# Side-chain changes in a nanobody against the sulfur carrier protein ThiS

Target, ThiS from Pseudomonadota: MSETLHVQLNGETRRLEPGATITALLEAERLAERRVAVEVNGEIVPRGRHAEHALRDGDKIEIVHALGGG

Starting design, a 122-residue nanobody (VHH): QVQLQESGGGSVQPGGSLTLSCAASGYTSSIVAMGWFRQAPGKENEGVAAILIRYDMITYADSVKGRFTISRDNAKDTVYLRMNSLKPEDTAIYYCASMTRPGIGEGAYDYWGQGTQVTVSS

Co-folded model of the target and the binder:
Amino acid sequence: MSETLHVQLNGETRRLEPGATITALLEAERLAERRVAVEVNGEIVPRGRHAEHALRDGDKIEIVHALGGG
Amino acid sequence: QVQLQESGGGSVQPGGSLTLSCAASGYTSSIVAMGWFRQAPGKENEGVAAILIRYDMITYADSVKGRFTISRDNAKDTVYLRMNSLKPEDTAIYYCASMTRPGIGEGAYDYWGQGTQVTVSS
């Protein structure tokens, strides 16, 4: 009864725990304290909604971090 | 296909100011972000400032916050980097870059200018 999610993150497959949010994904990618932009399925999700946005199996996620590093 | 042309580099004493310009041409409607990167001799490339045009966001490296300002002229597809209170540590080749597909960091920038030298010395 595993409900592991399979998503596309910047074109690469990732496995996520059920109930994972955008915030949880950012933490796993070590981007939690960075200024990033996030799109899910072509729509921008504002920073204020990252913590409440639950990801779904098959989501296409783009994370944009302008400067990188650090 | 995007072409980028930097200008405005030069030599200045510590505490001085310079403004860099980057004019974009070609398929500029595809640009989602434009930014400035710099490389000092013997150091890794460093992101300085960027405008995430599609996302209406501006980001600065901690080392330049409060001293550098990035801005954009939509009518000319041009971004500027106003550099104030310059320090010897700011000496580097400054590169303009554009990102036409969403991505993370320097590696996501697919078009780059040839660079312009900024030298800050006594």

The site on ThiS centred on strand residues Ala37, Glu39 and Glu62 to Val64, together with loop residues Arg35 and Val36 and the His65 to Leu67 stretch near the C-terminus. The starting nanobody's CDR2 lay across the target's Arg35 to Glu39 and reached Ile44, Val64, Ala66 and Leu67, while its CDR3 ran alongside the target's Glu62 to Ala66. Residues are numbered sequentially along each chain, not by an antibody scheme.

All structures and binding outcomes here were predicted by computer, and none was measured in an assay. Each trial made one change to the working design, the best one up to that point, and was judged against it.

## Trial 1: Gly103 to Arg

Changing CDR3's Gly103 to Arg was predicted to make the nanobody bind worse. The glycine had formed a backbone-to-backbone hydrogen bond with the target's His65, whereas the variant could not be placed reliably on ThiS. Such a bond brings two main chains close, which may have left little room for a side chain.

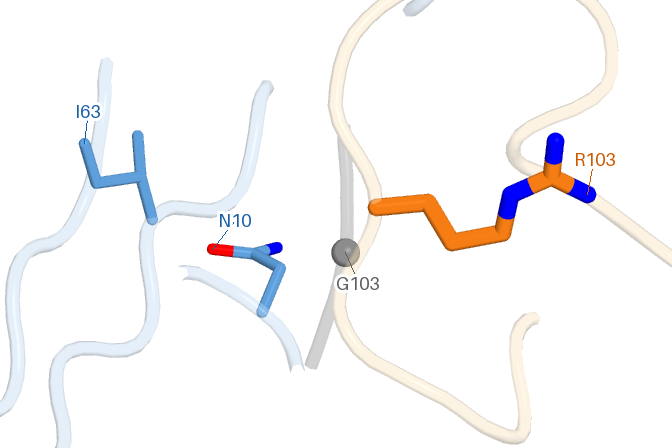
Gly103 to Arg near the target's Asn10 and Ile63, with the old side chain in gray, the new one in orange and target residues in blue. Only one of the repeated predictions is pictured each time, with dashes for its possible hydrogen bonds; the text follows the consensus of the predictions, so the two can differ.

## Trial 2: Pro102 to Leu

Leu in place of Pro102, the adjacent CDR3 residue, was expected to reduce affinity. The proline had rested against the target's Glu62 and Val64, and without it the binding mode became uncertain. Leucine is also nonpolar, but it lacks the ring that restricts proline's backbone.

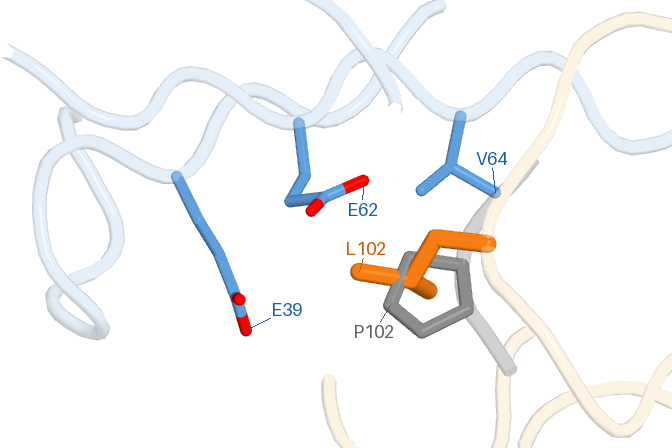
Pro102 to Leu, with the target's Glu39, Glu62 and Val64.

## Trial 3: Pro102 to Ile

With Ile at position 102, the design underperformed in silico. No dependable arrangement replaced the proline's contacts with the target's Glu62 and Val64. A branch close to the main chain limits flexibility somewhat, but it apparently could not stand in for the ring.

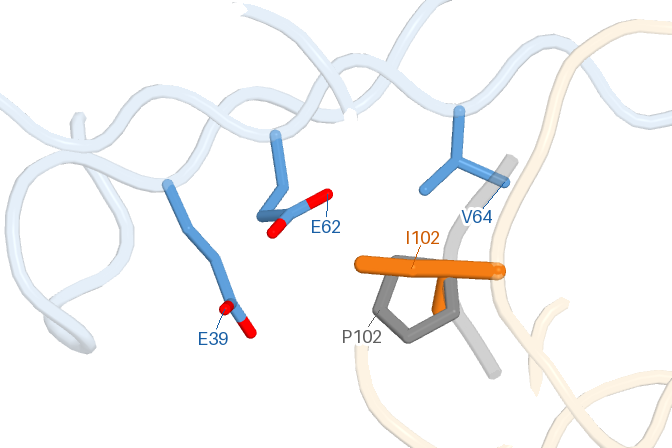
Pro102 to Ile beside the target's Glu39, Glu62 and Val64.

## Trial 4: Tyr55 to Phe

Changing Tyr55 to Phe in CDR2 left predicted affinity about the same. The tyrosine had touched the target's Ala37, Glu39, Ile44 and Val64 and hydrogen-bonded to Glu39. Phenylalanine lost that bond and the Val64 contact, suggesting that neither contributed much. The working design kept Tyr55.

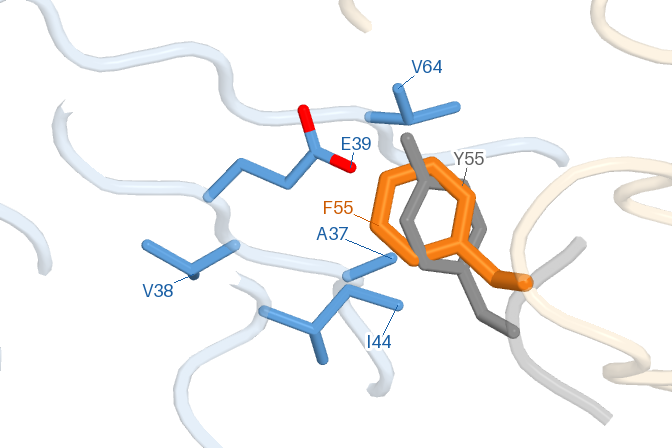
Tyr55 to Phe among the target's Ala37, Val38, Glu39, Ile44 and Val64.

## Trial 5: Ile58 to Gln

Gln in place of CDR2's Ile58 was expected neither to help nor to hurt. Both residues hydrogen-bonded to the target's Arg35 through their backbone, which probably explains why the side chain mattered little. The starting sequence remained the working design.

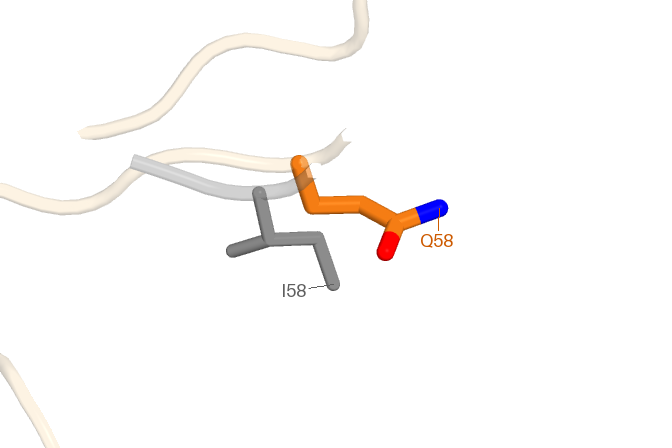
Ile58 to Gln, with no target residue near enough to be drawn.

## Trial 6: Leu52 to Ile

The change from Leu52 to Ile in CDR2 was expected to enhance affinity. Leucine had touched only the target's Ala66, while isoleucine reached Val64 as well. The binder's Ala50 also gained contact with Ala66, although its Tyr55 lost contact with Val64. The two side chains are isomers, so the gain probably came from shape, with isoleucine's earlier branch fitting this small nonpolar patch more closely. Ile52 entered the working design.

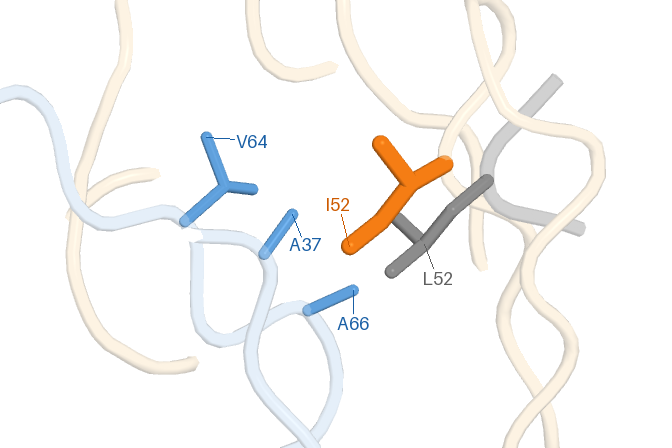
Leu52 to Ile, with the target's Ala37, Val64 and Ala66.

## Trial 7: Ile104 to Tyr

With Ile104 changed to Tyr in CDR3, the nanobody was predicted to bind better. Isoleucine had sat against the target's Leu31, Ile63 and His65. Tyrosine kept all of these and extended to Glu29, in a helix of the target, both touching it and hydrogen-bonding to it. The binder's Pro102 also picked up contact with the target's Val64.

Tyrosine's chemistry seemed to suit this mixed surface, offering a ring to the nonpolar part and a hydroxyl to the carboxylate beyond. Tyr104 was carried forward with Ile52.

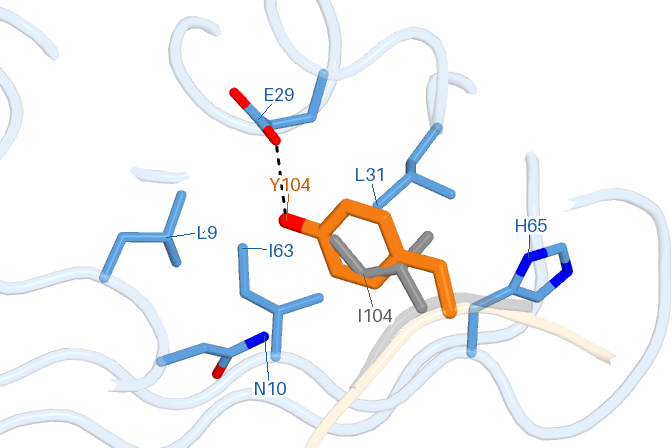
Ile104 to Tyr, surrounded by the target's Leu9, Asn10, Glu29, Leu31, Ile63 and His65.

## Trial 8: Pro102 to Ile, alongside Ile52 and Tyr104

Repeated on the updated working design, Pro102 to Ile was expected to give a much weaker binder. Proline had again lain against the target's Glu62 and Val64, and the isoleucine variant again had no trustworthy position on ThiS. The gains elsewhere did not make the proline dispensable.

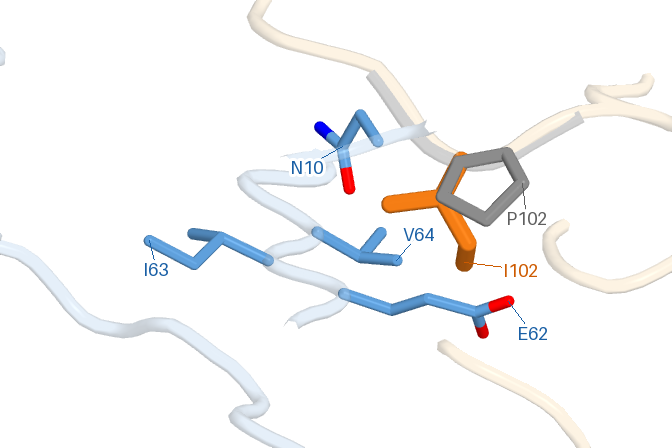
Pro102 to Ile, with the variant laid onto the earlier design's pose near the target's Asn10, Glu62, Ile63 and Val64.

## Trial 9: Gly103 to Leu

Leu at position 103 was expected to hurt binding badly. Where glycine had paired with the backbone of the target's His65, the variant yielded no convincing complex. Since a charged and a nonpolar replacement both fared poorly, the likely cause was added bulk or the loss of glycine's backbone freedom.

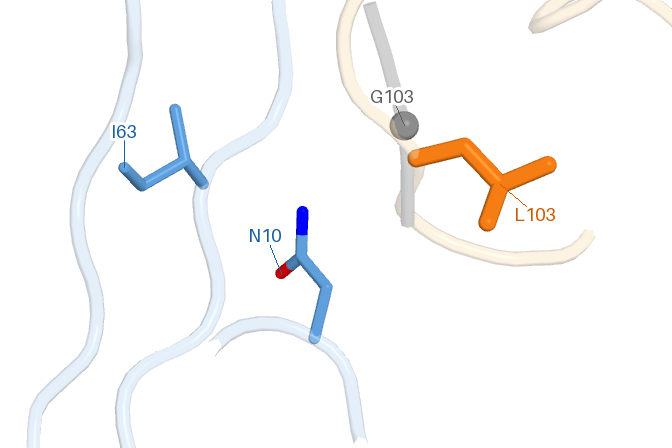
Gly103 to Leu near the target's Asn10 and Ile63.

## Trial 10: Pro102 to Ser

Changing Pro102 to Ser was predicted to make binding far worse. The proline's fit against the target's Glu62 and Val64 gave way to an unresolved binding mode. Serine is small, so crowding alone could hardly explain the losses at this position. Proline more plausibly held the loop in shape.

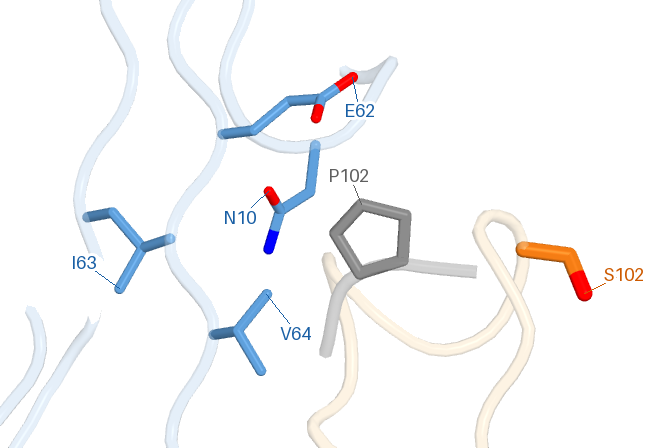
Pro102 to Ser, with the variant laid onto the earlier design's pose near the target's Asn10, Glu62, Ile63 and Val64.

## Trial 11: Tyr55 to Ala

The design with Tyr55 cut back to Ala outperformed the working design in silico. By this stage the tyrosine touched only the target's Ala37 and Ile44, and alanine merely grazed them. Meanwhile the binder's Ile52 gained contact with Ala37. Removing the ring may have let CDR2 settle closer, though the contacts did not fully explain the gain. Ala55 joined Ile52 and Tyr104 in the working design.

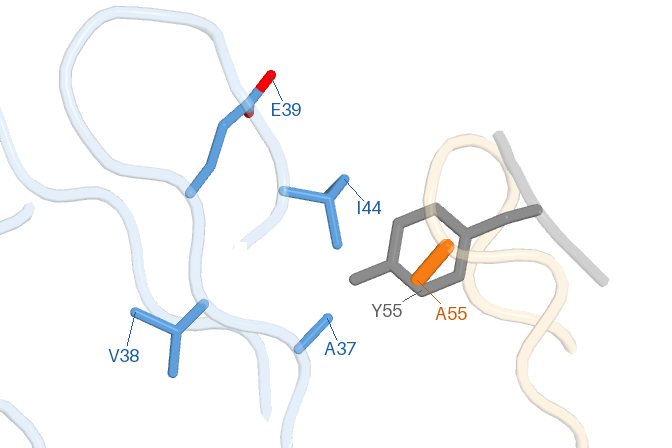
Tyr55 to Ala, with the target's Ala37, Val38, Glu39 and Ile44.

## Trial 12: Ile52 to Leu

Returning Ile52 to Leu was expected to reduce affinity. Both residues touched the target's Ala37, Val64 and Ala66, so the difference appeared in their neighbours. The binder's Ala50 lost contact with the target's Ala66, and its Thr59 lost a hydrogen bond to the target's Arg35. Together with trial 6, this suggested that isoleucine helped seat the surrounding CDR2 residues. Ile52 stayed.

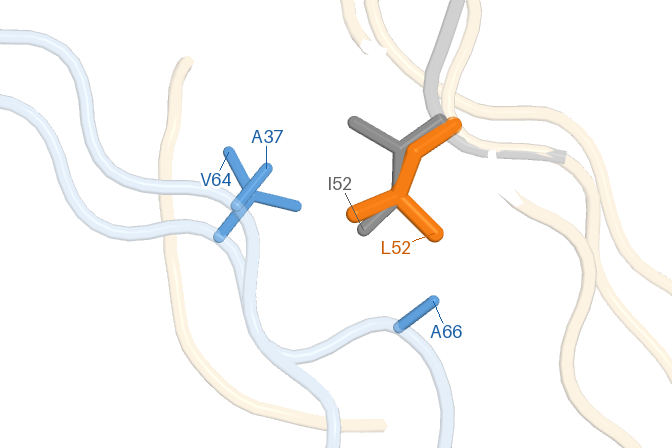
Ile52 to Leu against the target's Ala37, Val64 and Ala66.

## Trial 13: Gly105 to Gln

With Gln replacing CDR3's Gly105, the nanobody was expected to be a far weaker binder. This glycine had also made a backbone-to-backbone hydrogen bond with the target's His65, but glutamine made no consistent contact with ThiS. The binder's Gly103 gained a main-chain bond to the target's Ile63, hinting that the loop had shifted along the strand.

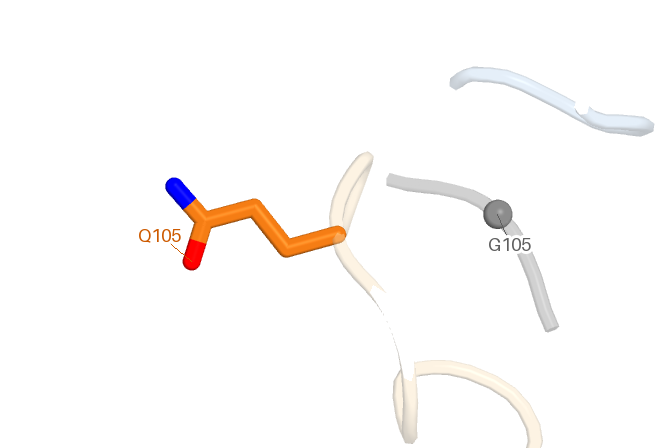
Gly105 to Gln, with the old binder laid onto the new pose and no target residue near enough to be drawn.

## Trial 14: Gly105 to Lys

Lys at position 105 heavily underperformed in silico. The glycine's bond to the target's His65 disappeared, and lysine only brushed the target's Gly69. The binder's Gly103 again paired with the target's Ile63, and the backbone of its Pro102 hydrogen-bonded to the target's Asn10. Both long side chains seemed to displace the loop, and the new bonds did not compensate.

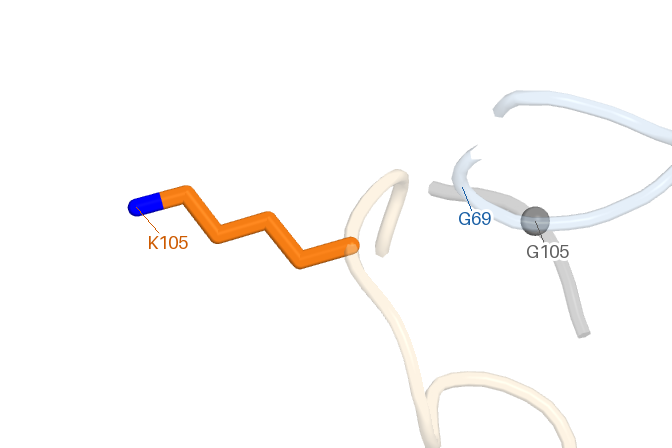
Gly105 to Lys near the target's Gly69, with the old binder laid onto the new pose.

## Trial 15: Ala55 to Ile

Enlarging Ala55 to Ile made no real difference to predicted affinity. Isoleucine made fuller contact with the target's Ala37 and Ile44 than alanine had, and the binder's Arg54 also reached Ile44. Extra contact here apparently brought no net benefit, and the working design kept Ala55.

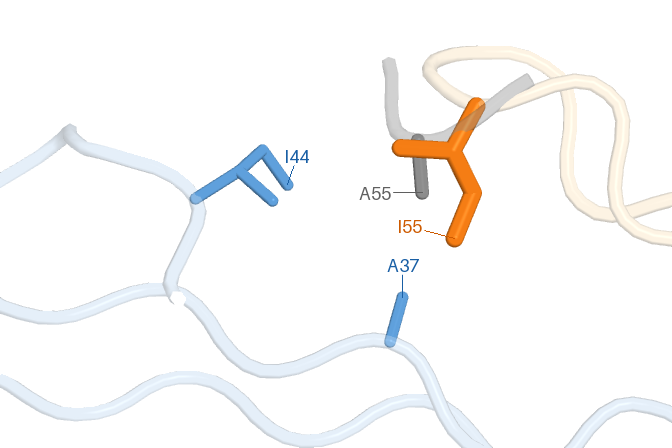
Ala55 to Ile beside the target's Ala37 and Ile44.

## Trial 16: Pro102 to Phe

Changing Pro102 to Phe was expected to reduce affinity sharply. In this working design the proline touched only the target's Glu62, while phenylalanine reached Glu39 and Val64 too. The broader contact did not account for the loss, which again fitted a role for proline in shaping the backbone. Pro102 was retained.

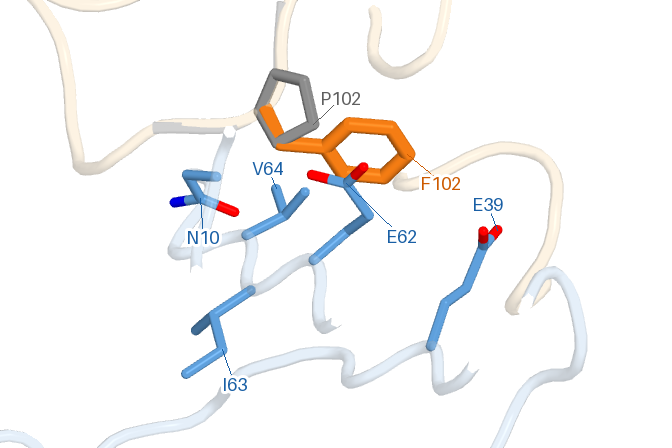
Pro102 to Phe among the target's Asn10, Glu39, Glu62, Ile63 and Val64.

## The resulting design

The best design overall came from trial 11 and carried Leu52 to Ile, Tyr55 to Ala and Ile104 to Tyr. It was predicted to bind far better than the starting nanobody, with a confidently modelled interface.

Final sequence: QVQLQESGGGSVQPGGSLTLSCAASGYTSSIVAMGWFRQAPGKENEGVAAIIIRADMITYADSVKGRFTISRDNAKDTVYLRMNSLKPEDTAIYYCASMTRPGYGEGAYDYWGQGTQVTVSS

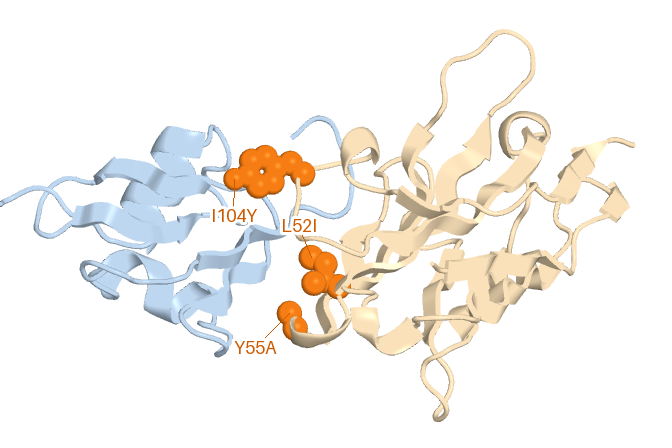
The whole final complex, with the target in pale blue, the binder in pale orange and the side chains that differ from the start as orange spheres.

## What ThiS wants from a binder

The predictions favored a CDR3 that paired its backbone with the target's His65 through Gly103 and Gly105, preceded by Pro102. Between the glycines they favored Tyr104, which covered the target's Leu31, Ile63 and His65 and hydrogen-bonded to Glu29. In CDR2 they preferred Ile to Leu at position 52, against the target's Ala37, Val64 and Ala66. Position 55 did best with Ala or Ile and needed no aromatic ring, while position 58 accepted Ile or Gln.

Other modelled contacts were never tested by a change. These included the binder's Arg54 in a salt bridge with the target's Glu39, Met57 and Thr59 at the target's Arg35, Met99 against its Val64, and Tyr109 at its Ala66.

The changes to avoid were replacements of Pro102, Gly103 or Gly105. Every one tried was predicted to weaken binding, even when it created new contacts.